Mutating a nanobody against a DUF2577 protein

The target is a DUF2577 domain-containing protein from Bacillaceae.

Target sequence: MSRLEGNGASRFIQLMQQHGHNKDIDIIVGTITAAPPDIKLRLPGDNFDLDKDDVIVADKVAQELAEGDAVIVLIANNEQQYYIIDKAVTY

Starting nanobody, numbered sequentially along the chain: DVQLQESGGGSVQAGGSLTLSCTASGLSVSSKDMGWYRQAPGKERELIATIRKSGKTEYKDSVQGRFIITRDNTGDNTKSTVTLQMNRLKPEDTAVYYCNTSPNIPGGGTWGQGTRVTVSS

This is the structural model for those sequences.
């Protein structure tokens, strides 16, 4: 079995070379400003709240989200898609 | 990457209208969110309007109802033209206006030279 198919032991290098389809993923902490199902998400900075049309929520966390919660967000920059993967805490 | 060119700025009296244009080109640019920003003298650059890849639009309260963002994705997915129709202009709208492809991502995008708008009372 291989985790990379084709000719590449260097699949990582191949992905870096495909800059038009690359791994431009940011990770950021956002704030829930309205709970599901009409979810709203605020990212840091000068921006508009994201809503249910902008976000995909990990199934296991979807029913645990409340207004005010901090959440870990993955941003797929090329698709401009936002994934809420879990709640966040800082100590 | 994405290349951006703003145009359409100029001088106009309060109450007037201007139409700004942004031509964006690059791989998959037609499927990216686009936004207009402005920077007034002595102030930070602020996001004022977006158009999502879905076509949904959003506006800051200061321009809501006066500014209209629209998009024309002609032909292929490597070009996009985004327009900002500015109506009932006020002296407070005086700024350099910029477009960018990452309106809701902190620190995103590369900035062009912008286009200057001056609204005289």
């Amino acid at each position: 079995m291989s985790r990379l198919e084709g000719n590449g032991a260097s699949r990582f290098i191949q992905l870096m070379q495909q800059h038009g389809h690359n791994k431009d993923i940011d990770i950021i902490v956002g704030t829930i400003t309205a709970a599901p199902p009409d979810i709203k998400l605020r990212l840091p900075g000068d921006n508009f709240d994201l809503d249910k049309d902008d976000v995909i929520v990990a199934d296991k966390v979807a029913q645990e989200l409340a207004e005010g919660d901090a959440v870990i967000v993955l941003i797929a920059n090329n698709e401009q898609q936002y994934y809420i993967i879990d709640k966040a805490v800082t100590y | 990457d994405v290349q951006l060119q703003e145009s359409g700025g100029g001088s106009v009296q309060a109450g007037g209208s201007l139409t700004l244009s942004c031509t964006a080109s690059g791989l998959s640019v037609s499927s990216k969110d686009m936004g207009w920003y402005r920077q007034a003298p002595g102030k930070e650059r602020e996001l004022i309007a977006t158009i999502r890849k879905s076509g949904k639009t959003e506006y800051k309260d200061s321009v809501q109802g006066r500014f209209i963002i629209t998009r024309d994705n002609t032909g292929d997915n490597t070009k996009s033209t985004v327009t900002l129709q500015m109506n009932r202009l006020k002296p407070e709208d005086t700024a350099v206006y910029y477009c960018n492809t990452s309106p809701n991502i902190p620190g995103g995008g590369t900035w062009g030279q912008g286009t200057r708008v001056t609204v005289s009372s």

All structures and binding outcomes here are computer predictions, not measurements.

Round 1. Mutating the binder's Asp33 to Tyr and Lys53 to Ser is expected to weaken binding. In the starting design, Asp33 in CDR1 rests against target Gln80 and makes a backbone hydrogen bond with it, while Lys53 in CDR2 bonds to the backbone of target Glu79 and Gln80. The variant cannot be placed reliably, but tyrosine may be too bulky here, or serine too short.

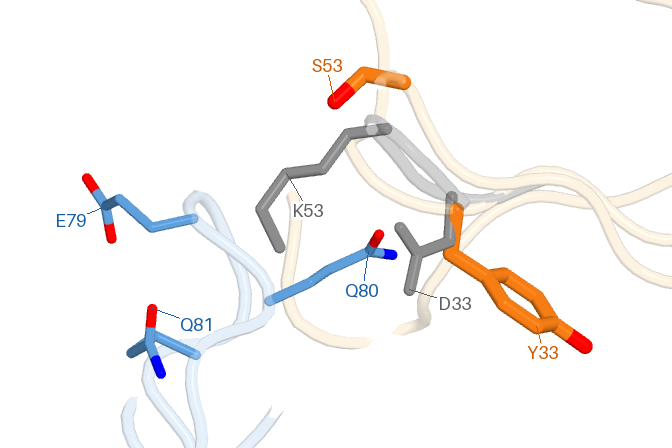
Asp33 to Tyr and Lys53 to Ser, overlaid on the earlier pose, with old side chains gray, new ones orange, and target Glu79, Gln80 and Gln81 blue. Throughout, dashed lines are the polar contacts of just the one model drawn; a bond that most other predictions lack is treated as absent in the text.

Round 2. On this prediction, Lys32 to Arg in CDR1 and Glu58 to Ser in CDR2 would make binding stronger. Arg32 settles against target Gln80, which the lysine only grazes, and Ser58 keeps the contact with target Phe48. Removing a negative charge near an acidic target loop may also help, though the effects cannot be separated. This variant becomes the current lead.

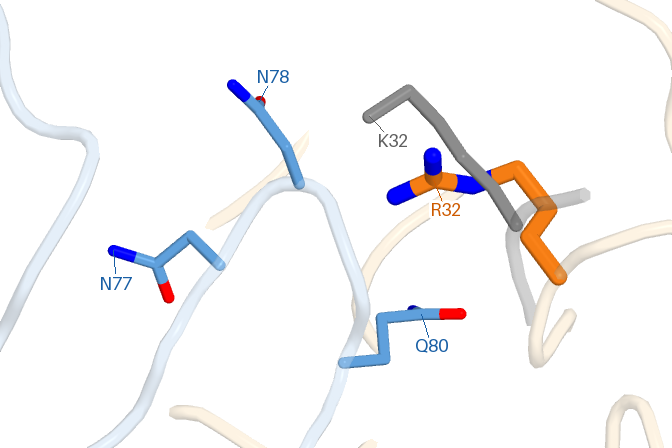
Lys32 to Arg beside target Asn77, Asn78 and Gln80.

Round 3. If the binder takes on Arg52 to Met and Asn104 to Phe, its predicted engagement with the target is greatly impaired. Arg52 in CDR2 forms a salt bridge with target Asp54 and bonds to the backbone of target Asp49, while Asn104 in CDR3 hydrogen-bonds to target Tyr82. Neither hydrophobic side chain can supply those bonds, which may be why no dependable complex emerges.

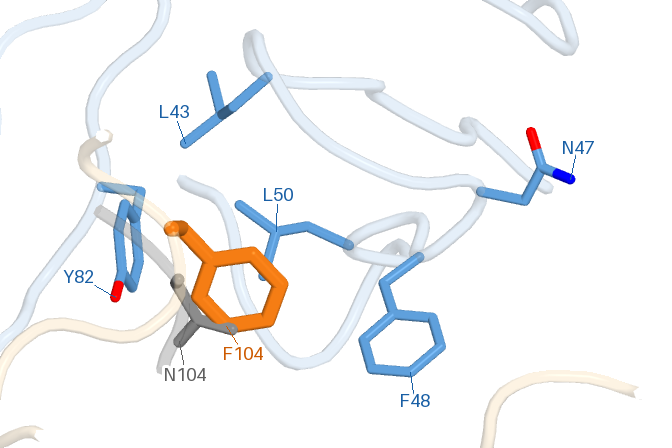
Asn104 to Phe among target Asn47, Phe48, Leu50 and Tyr82.

Round 4. Ser102 to Asn and Gly108 to Tyr, both in CDR3, are expected to improve binding. Position 102 only skims the target before and after. Gly108 has no stable contact, whereas Tyr108 lies against target Lys23 and Asn77, so the added ring is the likelier, though unproven, contributor. Both mutations join the current lead.

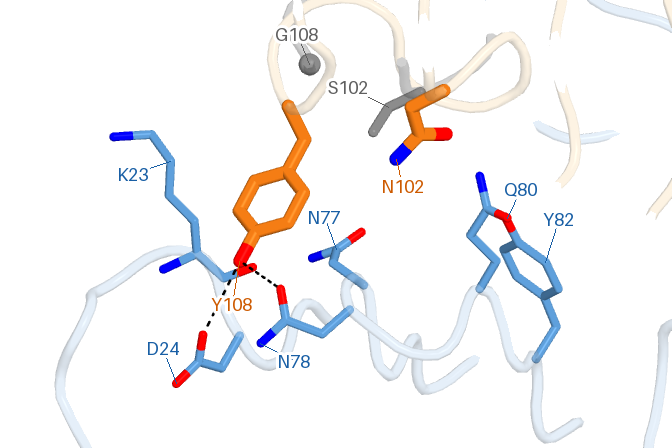
Gly108 to Tyr and Ser102 to Asn near target Lys23, Asn77, Gln80 and Tyr82.

Round 5. On this prediction, Asn102 to Asp and Tyr108 to Val would make binding much weaker. The variant has no trustworthy placement. Valine may fall short of target Lys23 and Asn77, but earlier designs dock with only glycine there, so its branched shape or the new charge at binder position 102 may also matter.

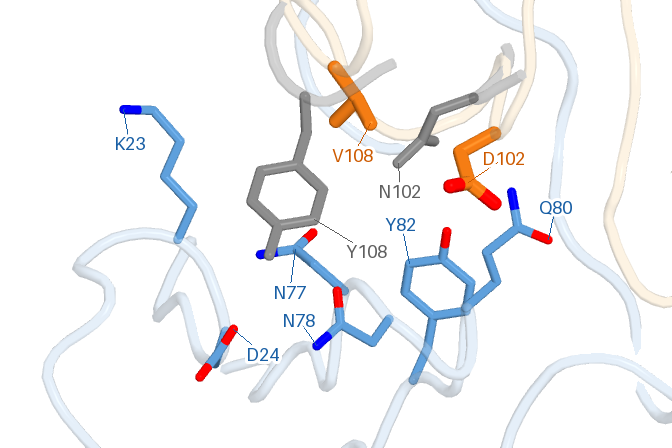
Tyr108 to Val and Asn102 to Asp, overlaid on the earlier pose, near target Lys23, Asn77, Gln80 and Tyr82.

Round 6. With Arg32 to Thr and Ile105 to Ala, the binder's modelled engagement is severely impaired. In the current lead, Arg32 meets target Gln80, and Ile105 in CDR3 makes a hydrophobic contact with Ile75 on a target strand. Alanine may leave that surface uncovered, but with paired mutations and no reliable structure, the cause stays open.

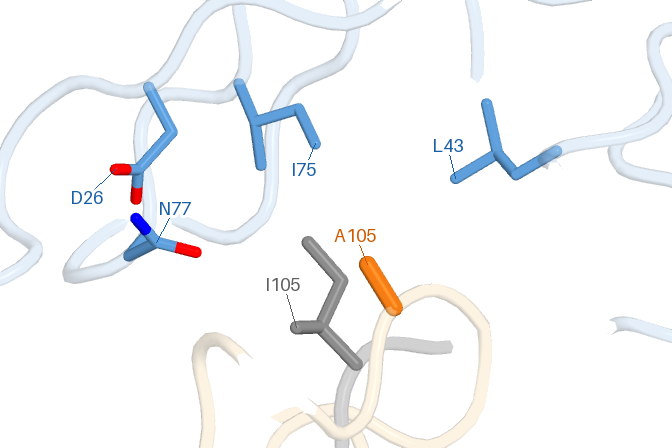
Ile105 to Ala facing target Asp26, Leu43, Ile75 and Asn77.

Round 7. Ser58 to Met and Thr101 to Ser are expected to improve binding. The partners stay the same: position 58 leans on target Phe48, and position 101 in CDR3 keeps its backbone hydrogen bond with target Gln80. Methionine generally suits an aromatic neighbor, but these contacts do not explain the gain. Both mutations are carried forward.

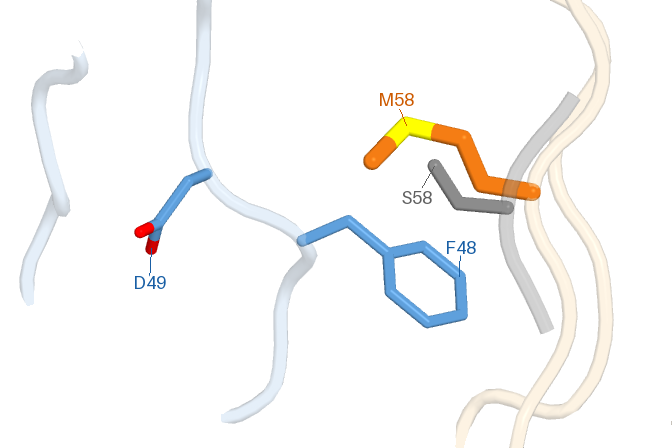
Ser58 to Met next to target Phe48 and Asp49.

Round 8. On this prediction, Met58 to Ser and Ile105 to Val would make binding little different. Ser58 still touches target Phe48. Ile105 sits against target Leu43 and Ile75, whereas the shorter valine only brushes the surface. New contacts elsewhere, including a salt bridge from binder Arg52 to target Asp51, may compensate. The current lead keeps Met58 and Ile105.

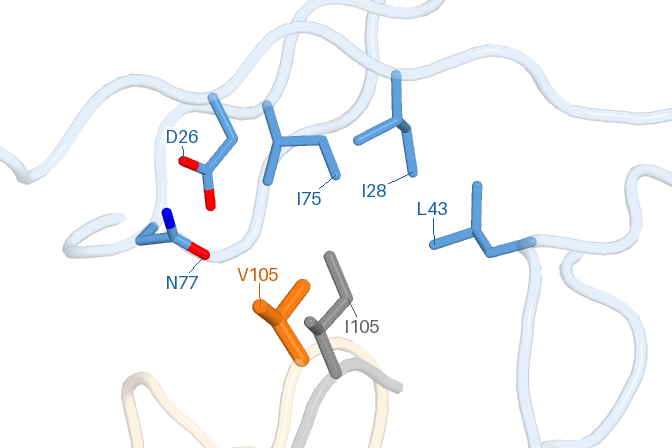
Ile105 to Val with target Asp26, Ile28, Leu43, Ile75 and Asn77.

Round 9. If CDR3 takes on Asn102 to Leu and Pro103 to Ile, predicted engagement is sharply impaired. Both original residues touch the target only lightly, so their contacts hardly explain why the variant lacks a credible placement. Proline restricts the backbone and may hold the loop in a shape that positions its neighbors.

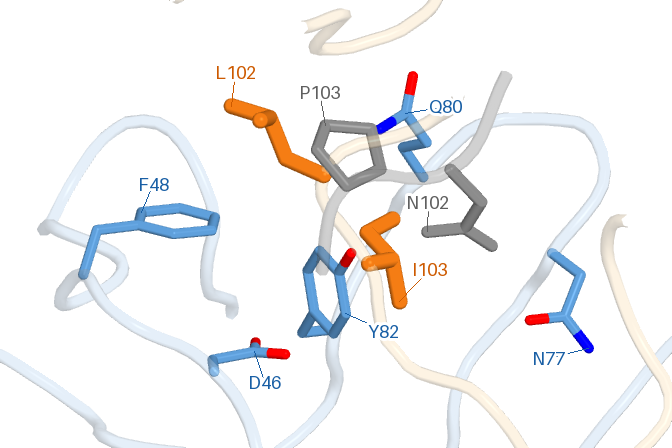
Pro103 to Ile and Asn102 to Leu near target Asp46, Phe48, Asn77, Gln80 and Tyr82.

Round 10. Lys53 to Gln and Ser101 to Asn are expected to weaken binding. Lys53 hydrogen-bonds to the backbone of target Glu79 and Gln80, but Gln53 retains only the link to Glu79. Asn101 preserves its position's backbone bond with target Gln80. This suggests, without isolating it, that lysine's reach and charge matter.

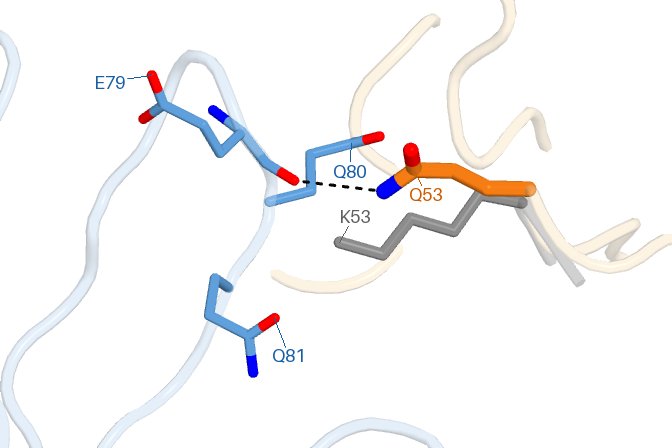
Lys53 to Gln beside target Glu79, Gln80 and Gln81.

Round 11. On this prediction, Arg32 to Gly and Tyr108 to Ser would make binding far weaker. In the current lead, Tyr108 hydrogen-bonds to target Asp26 and lies against it and target Asn77, while Arg32 contacts target Gln80. No convincing complex forms, plausibly because the small replacements give up contact in CDR1 and CDR3 at once.

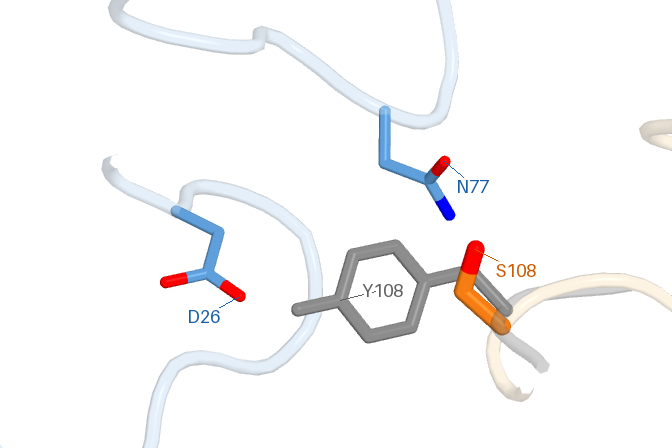
Tyr108 to Ser, overlaid on the earlier pose, with target Asp26 and Asn77.

Round 12. With Met58 to Lys and Asn104 to Ile, computed engagement is impaired. Lys58 stays on target Phe48 and gains a salt bridge to Asp51 and a bond to the Asp49 backbone, but sits near the target's like-charged Lys40. Ile104 contacts target Leu50 and Tyr82 but lacks the asparagine's hydrogen bonds to Asn47 and Tyr82. The repulsion or the lost bonds may outweigh the gains.

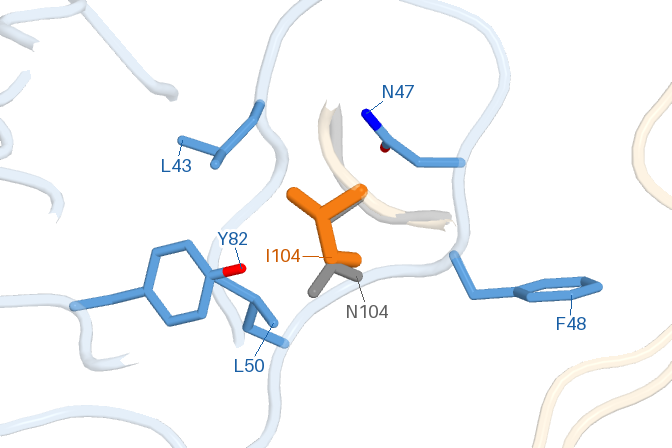
Asn104 to Ile among target Asn47, Phe48, Leu50 and Tyr82.

Round 13. Asp33 to Gln and Tyr59 to Ile are expected to weaken binding greatly. Asp33 contacts target Gln80 but lies near the negative target Asp54, and Tyr59 in CDR2 only grazes target Phe48. Although glutamine removes the like charge, the variant cannot be placed with confidence. The longer side chain may fit poorly, or Tyr59 may support the binder's own structure.

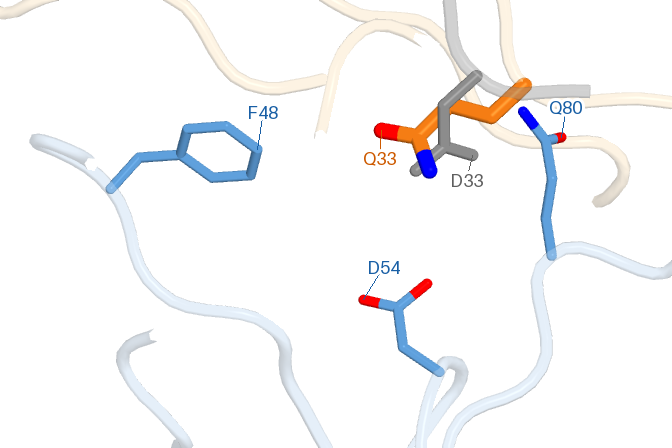
Asp33 to Gln near target Phe48, Asp54 and Gln80.

Round 14. On this prediction, Asp33 to Asn and Tyr108 to His would leave binding about the same. Asn33 keeps aspartate's size and its contacts with target Gln80. His108, another polar ring, retains the hydrogen bond to target Asp26 and adds bonds to target Asn77 and the Lys23 backbone. Similar shapes may explain the tolerance. The current lead is unchanged.

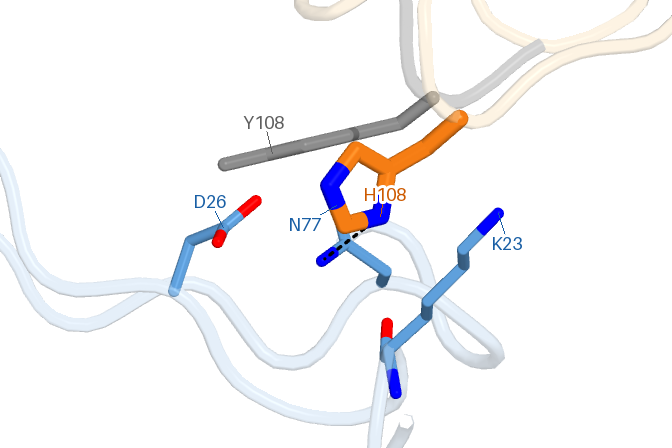
Tyr108 to His with target Lys23, Asp26 and Asn77.

Round 15. If the binder takes on Arg32 to Thr and Thr50 to Val, its predicted engagement is largely preserved. Val50 in CDR2 meets target Phe48 as the similarly shaped threonine does, while Thr32 scarcely reaches target Gln80. Arg32 therefore seems dispensable here, which points toward Ala105 as the trouble in round 6. Neither mutation is kept.

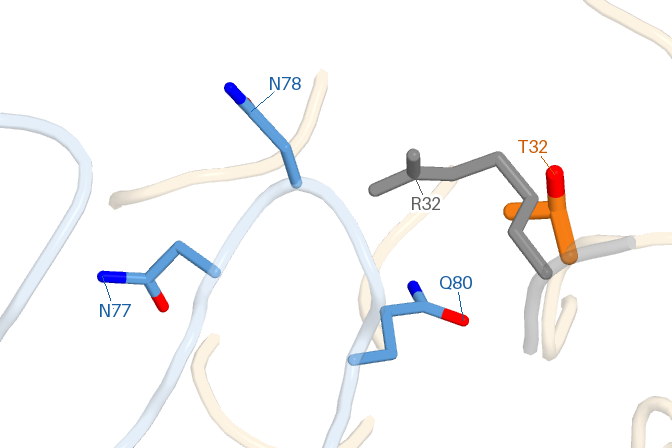
Arg32 to Thr beside target Asn77, Asn78 and Gln80.

Round 16. Tyr59 to Phe and Asn104 to Phe are expected to weaken binding greatly. Position 59 still only skims target Phe48. Phe104 trades hydrogen bonds with target Asn47 and Tyr82 for contact with Phe48 and Leu50, and the binder's framework Leu47 loses its hold on target Asp46 and Asn47. With rounds 3 and 12, this suggests that hydrophobic residues suit position 104 poorly, though none is tested alone.

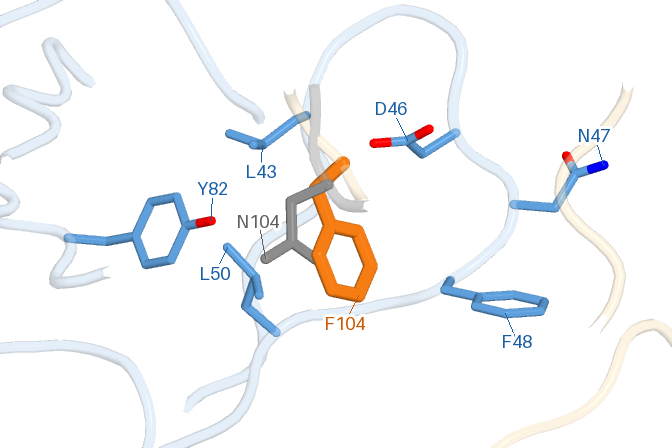
Asn104 to Phe with target Asp46, Asn47, Phe48, Leu50 and Tyr82.

The best design overall comes from round 7 and carries Lys32 to Arg, Glu58 to Met, Thr101 to Ser, Ser102 to Asn and Gly108 to Tyr. It is predicted to bind far better than the start, with moderate confidence in the modelled interface.

Final sequence: DVQLQESGGGSVQAGGSLTLSCTASGLSVSSRDMGWYRQAPGKERELIATIRKSGKTMYKDSVQGRFIITRDNTGDNTKSTVTLQMNRLKPEDTAVYYCNSNPNIPGYGTWGQGTRVTVSS

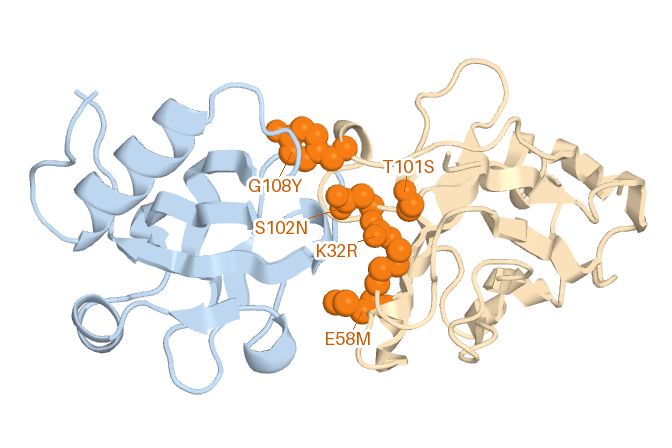
The whole final complex, with the target pale blue, the binder pale orange and side chains that differ from the start as orange spheres.

What does this target want from a binder? The predictions favor positive charges facing its acidic stretch: binder Arg52 pairs with target Asp54, Lys56 with Asp51 and Asp53, and Lys60 with Asp46. Binder Leu47, Thr50 and Met58 cover target Phe48 with uncharged side chains, and Val50 and Ser58 appear tolerated. Around target Gln80, the favored binder residues are a compact Asp or Asn at 33, a long, positive Lys at 53 and a small Ser at 101.

Further along CDR3, the predictions favor polar Asn104 against target Tyr82, branched hydrophobic Ile or Val at 105 near target Ile75, and a polar ring, Tyr or His, at 108 beside target Asp26 and Asn77. They disfavor enlarging binder residue 33, removing the charge at 52 or 53, replacing Pro103, making 104 hydrophobic, shrinking 105 to Ala or dropping the ring at 108. Because every mutation is tested with a partner, each preference remains an inference.